# A nanobody against a carbohydrate-binding domain

The surface we are looking at is a stretch of β-strands with loops along its edge, where hydrophobic side chains lie among histidines, serines and glutamates. It belongs to a carbohydrate-binding domain-containing protein from Eubacteriales, and the binder covering it was a 117-residue nanobody.

Here is the target: MKVGRIYKIDDFPWGRPDGSPESHAEIEFLEEGIFTILRSNEGNPRCTVTMTNGPVYQDSCMEFFFCPCPEQSIAYYNFELNALGTLYVGFSPDGTRKMSSAVDPAELIGKISVHSHIDRENCFWNVSFLIPYDFIRRRMPDFKGKKQKYITGNFYKCGDYTENPHYAVWNHIDSNIITKPDFHVAKYFGKIEL

And here is the starting nanobody: QVQLVESGGGLVQAGGSLRLSCAASGITFSFFIMAWYRQDPGKQRALVARIYPDGDIYYDDSVKGRFTISRDNAKNTVHLQMNSLKPEDTAVYYCNALSTLTARHYWGQGTQVTVSS

Co-folded model of the target and the binder:
């Protein structure tokens, strides 16, 4: 039986610069957590941030933002990774950027399984990570794990300090309303069914 | 082409031990999350234990403290040490590899474990 789901990160609400890579996400709800793969055909990724919760968005970066309990709360997590697998995790308790803040690194280091791979010969890079259900429940105790009917979320590709800065999304963001690149827009999260 | 070959199954008395092995070929082992699943007659396969490339491990609650999963990246093998076996552990056990690059699952043929009372 096929498991997992592919989400193409191929919408550029603020314009598509020449040379923008093609990217996608895959997701599977495992017994213990949400398994996510982020992949880009960016053959020469920028890779400078090495500190947990550092500014990985400056590098070649892919991101998963999600609201675990959309019927109860607009609160969301954001997982952001560069091609080294350096991890930033934030949480917004009210669904706004203003209230978003980084999760304590002690909850991440040695607790979140991350694998990264840069394949320069075949011109892609790939990160995978597991978001434990117990990690999600620390702030969102109503989350049902594998029994959750759906979550909402979005997948992003960026790279503010790359040679060709770009901003791509999976689920469309109306650039007439959100006029500059901004991924902290929970009202534009799409439905992700299990 | 990916191949997973299980061994080490058999018949054992309750309270005994078995060690299952899975030899993997056709893969770069460090890219794969490895697991053991079990299947009871008429039921879907159920996870027993999973081990990540970084060494993180997950166990189903029913086997915690009795079973130990391990991997040897140099030999491309994964093992399940099954101690304090109970008749309810009787099942076909399958090796599983999950690609961190493609999210595809690969399965072995299975090995029978039978625990007599």

Every structure and binding effect I describe was computed, and none was measured. Numbering runs sequentially along each chain, without an antibody scheme. Each step made one or more swaps in the working design, meaning the best binder up to that point.

## CDR2 and the acidic loop

We begin with Y52L/Y58L. Carrying these swaps, the binder was predicted to bind more weakly than the starting design, which we kept. In CDR2, Y52 had hydrogen-bonded to target E32 and rested against target L130. Leucine has no hydroxyl to offer, and L52 only grazed target S113, although L58 still met E32 as the tyrosine had. Contacts shifted elsewhere too, so I cannot blame either swap alone.

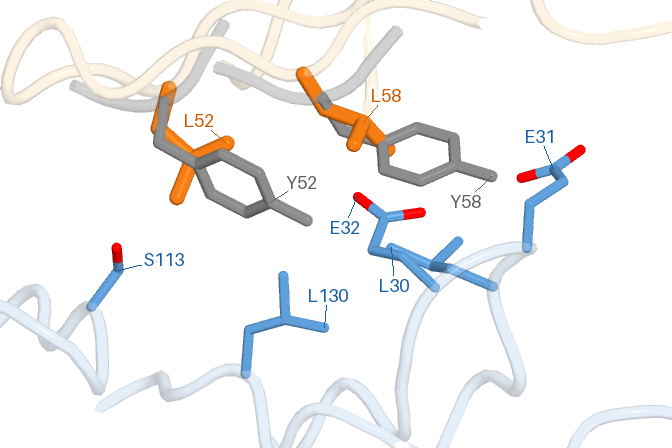
Y52L/Y58L near target E32, S113 and L130, with old side chains gray, new ones orange and target residues blue. The close-ups each come from a single predicted structure, whose polar contacts are dashed; a bond that most other predictions lack is treated as absent in the text.

## CDR1 and CDR3 over the strands

In our computational screen, F31D/T100Q/L101I was predicted to strengthen binding, and it became the working design. In CDR1, F31 had lain against target H115 and H117, whereas D31 hydrogen-bonded to H115. In CDR3, Q100 traded threonine's hydrogen bonds to target H115 and N126 for bonds to S128, and reached F35. Binder I101 kept the contact with target H117, added F124 and bonded to N126 through the backbone. CDR3 may have fitted the strands better, but the swaps share the credit.

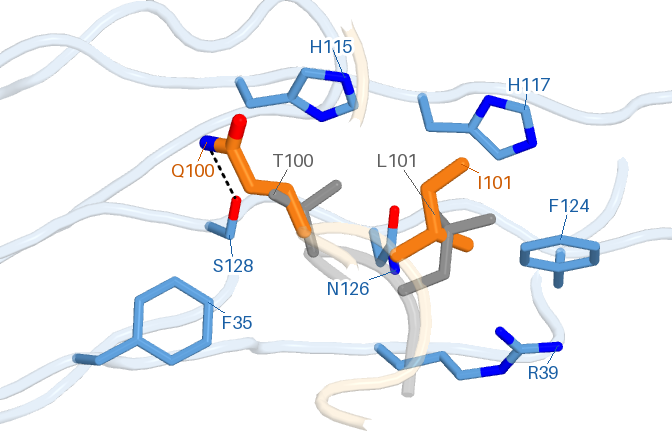
T100Q/L101I among target F35, H115, H117, F124, N126 and S128.

Introduced into the working design, I101F produced a large loss in predicted binding, so isoleucine stayed. Phenylalanine touched target H117 and N126 but lost F124 and the backbone bond to N126. Next door, binder Q100 lost its backbone bond to target S128. My inference is that the bulky ring pushed the loop out of position.

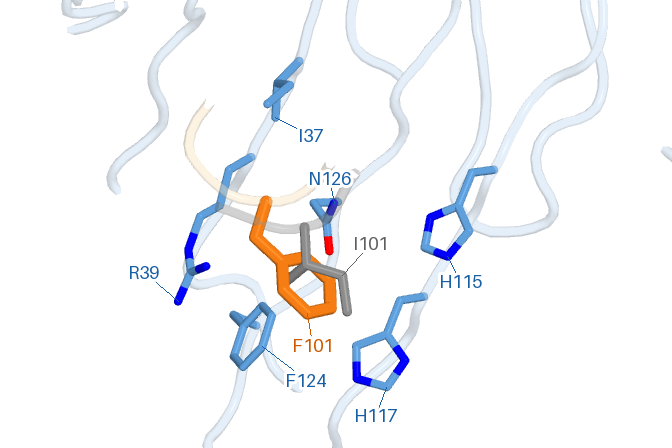
I101F beside target H117, F124 and N126.

## Around target S113 and H115

Variant D56I came out as affinity-enhancing in the predictions and was carried forward. This CDR2 aspartate had no steady partner by then, while isoleucine lay along the target loop at G110, K111, I112 and S113. Binder Y52 and D54 also settled against S113, though Q100 lost its bonds to target S128. A nonpolar side chain probably covered this loop more readily than a charge, which is costly to take out of water.

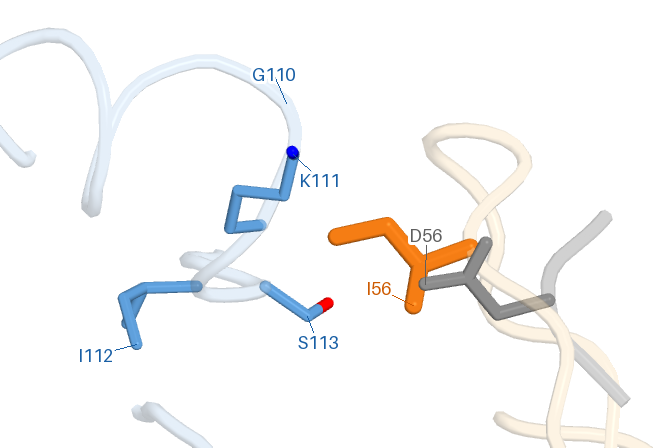
D56I beside target G110, K111, I112 and S113.

When D31S was applied, modelled binding stayed about flat, and we kept D31. The aspartate had pressed against target H115 and hydrogen-bonded to it, while serine only brushed it. Apparently that bond added little.

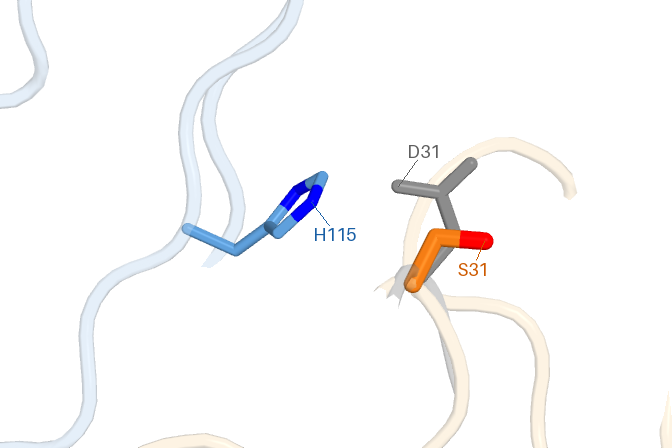
D31S next to target H115.

## The patch around target F35 and its flanks

Carrying I33A/I101D/H105K, the binder formed a far weaker predicted interaction, and the variant was dropped. Binder I33 had touched target F35, I101 had lain against target H117, and H105 had hydrogen-bonded to target E28. The variant could not be placed reliably, so I have no new contacts to describe. Losing hydrophobic coverage is one plausible cause.

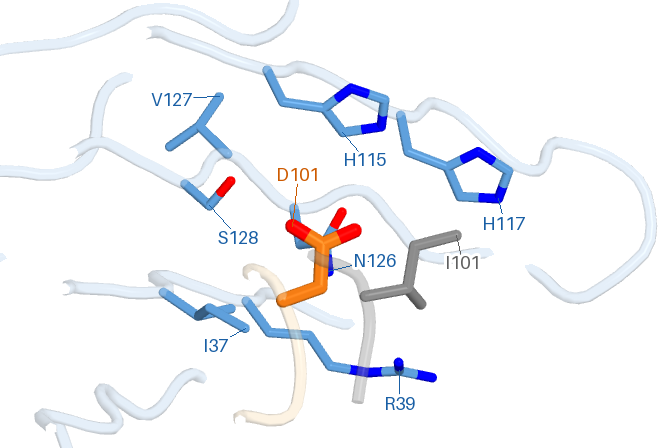
I101D near target H115, H117 and N126, with the variant laid onto the earlier design's pose.

The screen predicted that D54Y/L98H/H105F would weaken binding greatly, so it too was set aside. Binder D54 and H105 had hydrogen-bonded to target S113 and E28, respectively, and L98 had covered target L30 and F35. Again the binding geometry was uncertain. The swaps altered polar partners and put a polar ring at a greasy site, and any of that could have mattered.

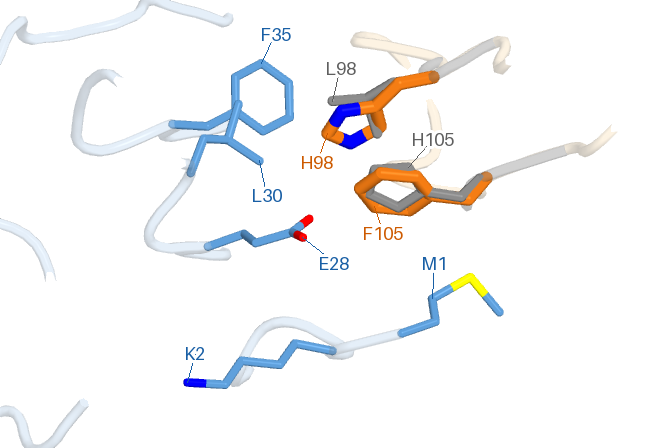
L98H/H105F near target E28, L30 and F35, with the variant superimposed on the earlier design's pose.

## The target loops facing CDR2, and the strands beside them

Introduced together, D54S/I56Q produced essentially no net change in predicted binding, and the working design stood. S54 lost the hydrogen bond to target S113, and Q56 only skimmed target K111 and S113. The contacts don't explain why this cost so little. Perhaps the earlier gain at binder position 56 owed as much to removing aspartate as to adding isoleucine.

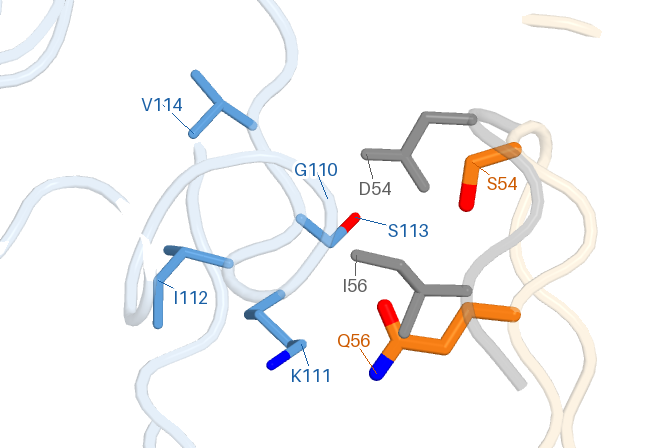
D54S/I56Q along target G110 through V114.

Variant D31S/R50N/T102N was predicted to be strongly affinity-lowering and was discarded. Binder R50 had formed salt bridges with target E31 and E32 and leaned on L30. The shorter, neutral asparagine managed only a hydrogen bond to E32. Since D31S alone had been tolerated, and binder position 102 hardly reached the target before or after, I suspect the lost arginine.

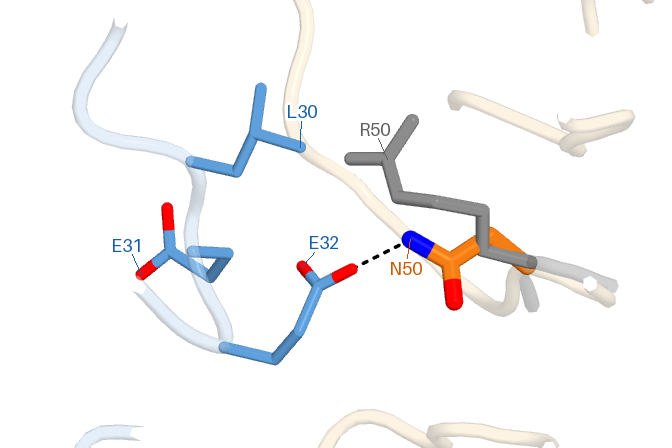
R50N facing target L30, E31 and E32.

When R50I/L98P/I101L was applied, computed binding went down sharply, and we kept none of it. No dependable arrangement of the complex emerged. Isoleucine could not replace arginine's salt bridges, and proline may have distorted CDR3 where L98 had met target L30 and F35. I cannot separate those effects from the change of shape at binder position 101.

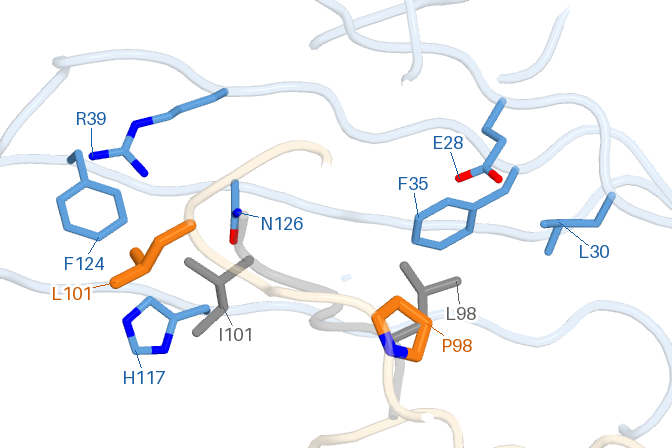
L98P/I101L near target L30, F35, H117 and F124, with the variant laid onto the earlier design's pose.

Carrying D54P/S99D/T102I, the binder roughly matched the working design in predicted affinity and did not replace it. Proline gave up the hydrogen bond to target S113, while binder Q100 regained one to target S128. Binder positions 99 and 102 had only skirted the surface near target I37; afterwards D99 still did, and I102 had no stable contact. These looked like tolerant positions.

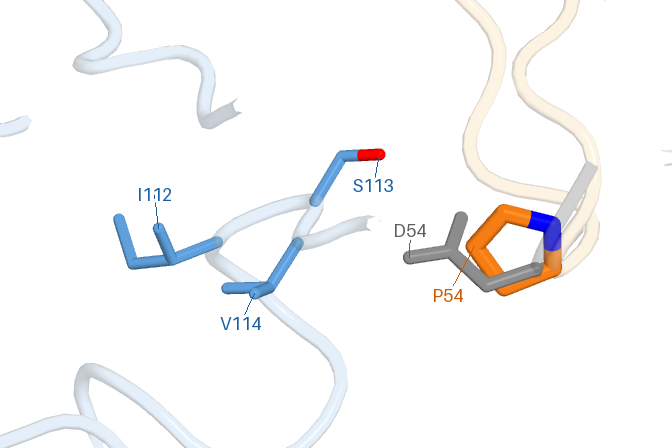
D54P beside target I112, S113 and V114.

## From target E32 across to H115

In the screen, R50K/Y58R/Q100T was predicted to weaken binding severely and was not kept. Binder R50 and Y58 had both met target E32, while Q100 had spanned target F35 and H115. Without a trustworthy model of the new complex, I can only say that offering positive charges to the acidic loop was not enough in this combination.

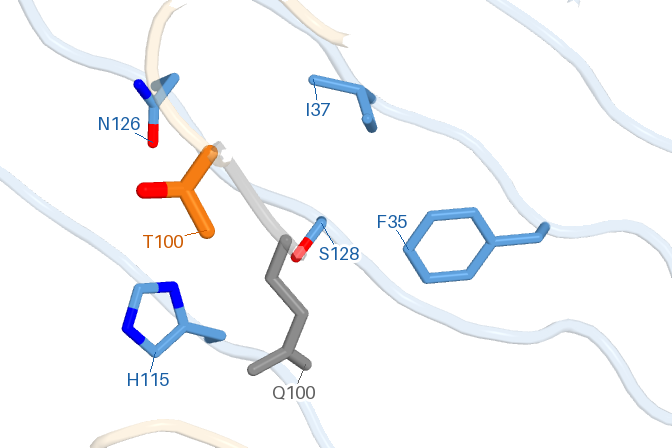
Q100T with target F35, H115, N126 and S128.

Introduced on its own, Y58N produced a large loss in modelled binding, so tyrosine stayed. Its ring had rested against target E32, whereas asparagine found no lasting partner, and binder D31 also eased away from target H115. This step isolated position 58, and it suggests that the broad ring helped seat CDR2.

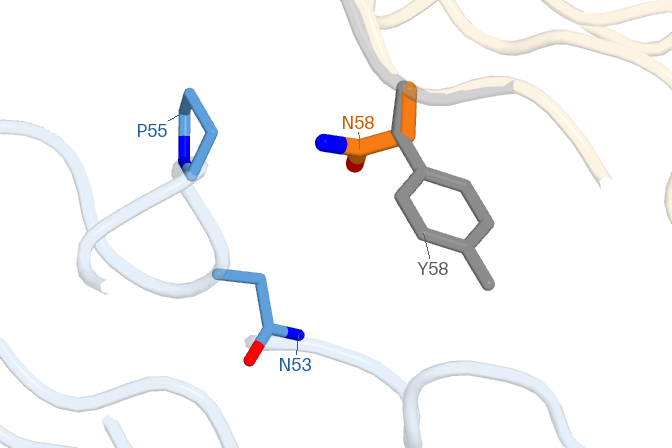
Y58N with target N53 and P55, the old binder laid onto the new pose.

Variant I33L/Y52D/Y58P was computed to be strongly affinity-lowering and was left behind. L33 still touched target F35, D52 bonded to target S113 instead of E32, and P58 met target E32 and L130. Plenty of contact survived, so the cause is unclear. An added acid near the glutamates, or proline in place of the ring, might have been responsible.

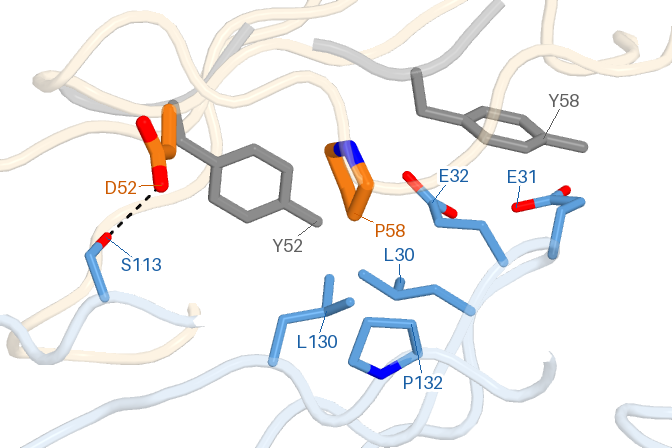
Y52D/Y58P near target E31, E32, S113 and L130.

When Y52Q/Q100L was applied, predicted binding went up, and this became the working design. Q52 lost tyrosine's hydrogen bond to target E32 and only grazed S113 and L130. L100 covered target F35 and H115 as glutamine had, giving up a hydrogen bond to H115 but gaining a backbone bond to S128. Leucine plausibly suited those rings better, though neither swap was tested alone.

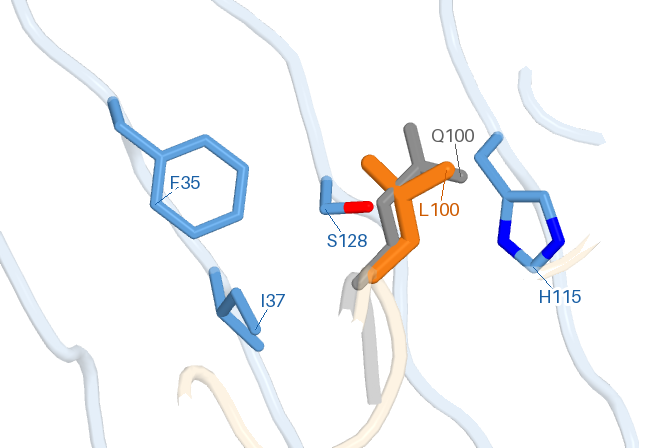
Q100L among target F35, I37, H115 and S128.

Carrying D31S/Y58A/L100I, the binder formed a far weaker predicted interaction than the working design, which we retained. S31 let go of target H115. A58 still touched target E32, with a much smaller side chain, and I100 kept target H115 and S128 but lost F35. Reduced packing at binder position 58, 100 or both seems the likeliest reason.

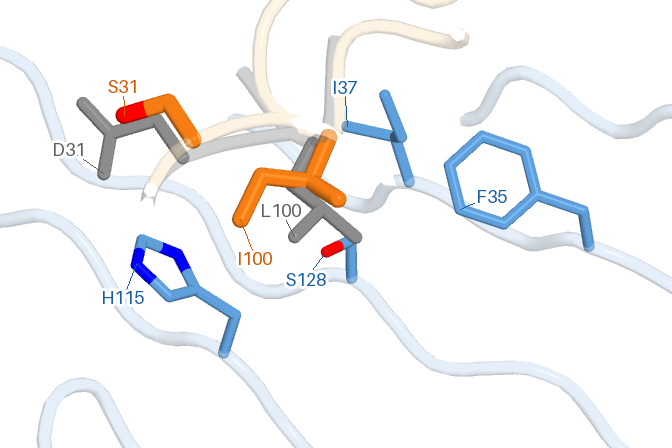
D31S/L100I near target F35, H115 and S128.

## The whole interface

The best design overall came from the Y52Q/Q100L step. Relative to the start it carried F31D/Y52Q/D56I/T100L/L101I, and it was predicted to bind far better, with a confidently modelled interface.

Here is its sequence: QVQLVESGGGLVQAGGSLRLSCAASGITFSDFIMAWYRQDPGKQRALVARIQPDGIIYYDDSVKGRFTISRDNAKNTVHLQMNSLKPEDTAVYYCNALSLITARHYWGQGTQVTVSS

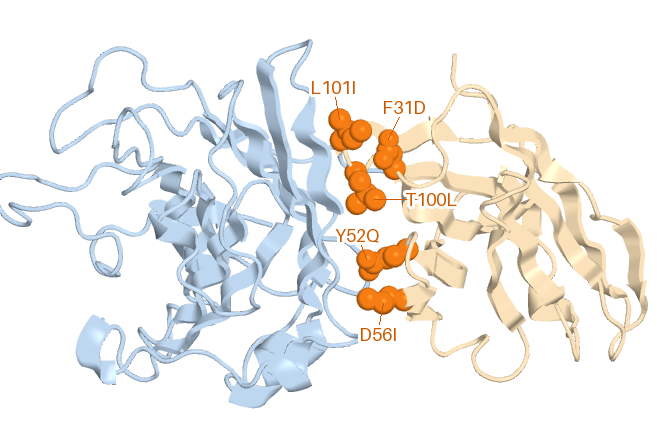
The final complex, with the target pale blue, the binder pale orange and side chains that differ from the start as orange spheres.

So what did this target want? At its acidic loop, the predictions favored binder R50 pairing with target E31 and E32, and binder Y58 lying against E32. Every variant that replaced either fared worse, although only position 58 was tested alone.

Over the strands, they favored aliphatic side chains: binder I33, L98 and L100 around target F35, and binder I101 against target H117 and F124. Backbone bonds to target S128 and N126 accompanied that packing, and binder H105 supplied a polar partner for target E28. Of these binder positions, only 101 was changed in isolation.

At binder position 56, the predictions preferred isoleucine to aspartate, with glutamine tolerated alongside D54S. Positions 31, 54, 99 and 102 allowed some freedom, and position 52 could do without its tyrosine when glutamine came with L100. The predictions argued against phenylalanine at 101, against shrinking the ring at 58, and against combinations that gave up the arginine at 50 or thinned the cover over target F35.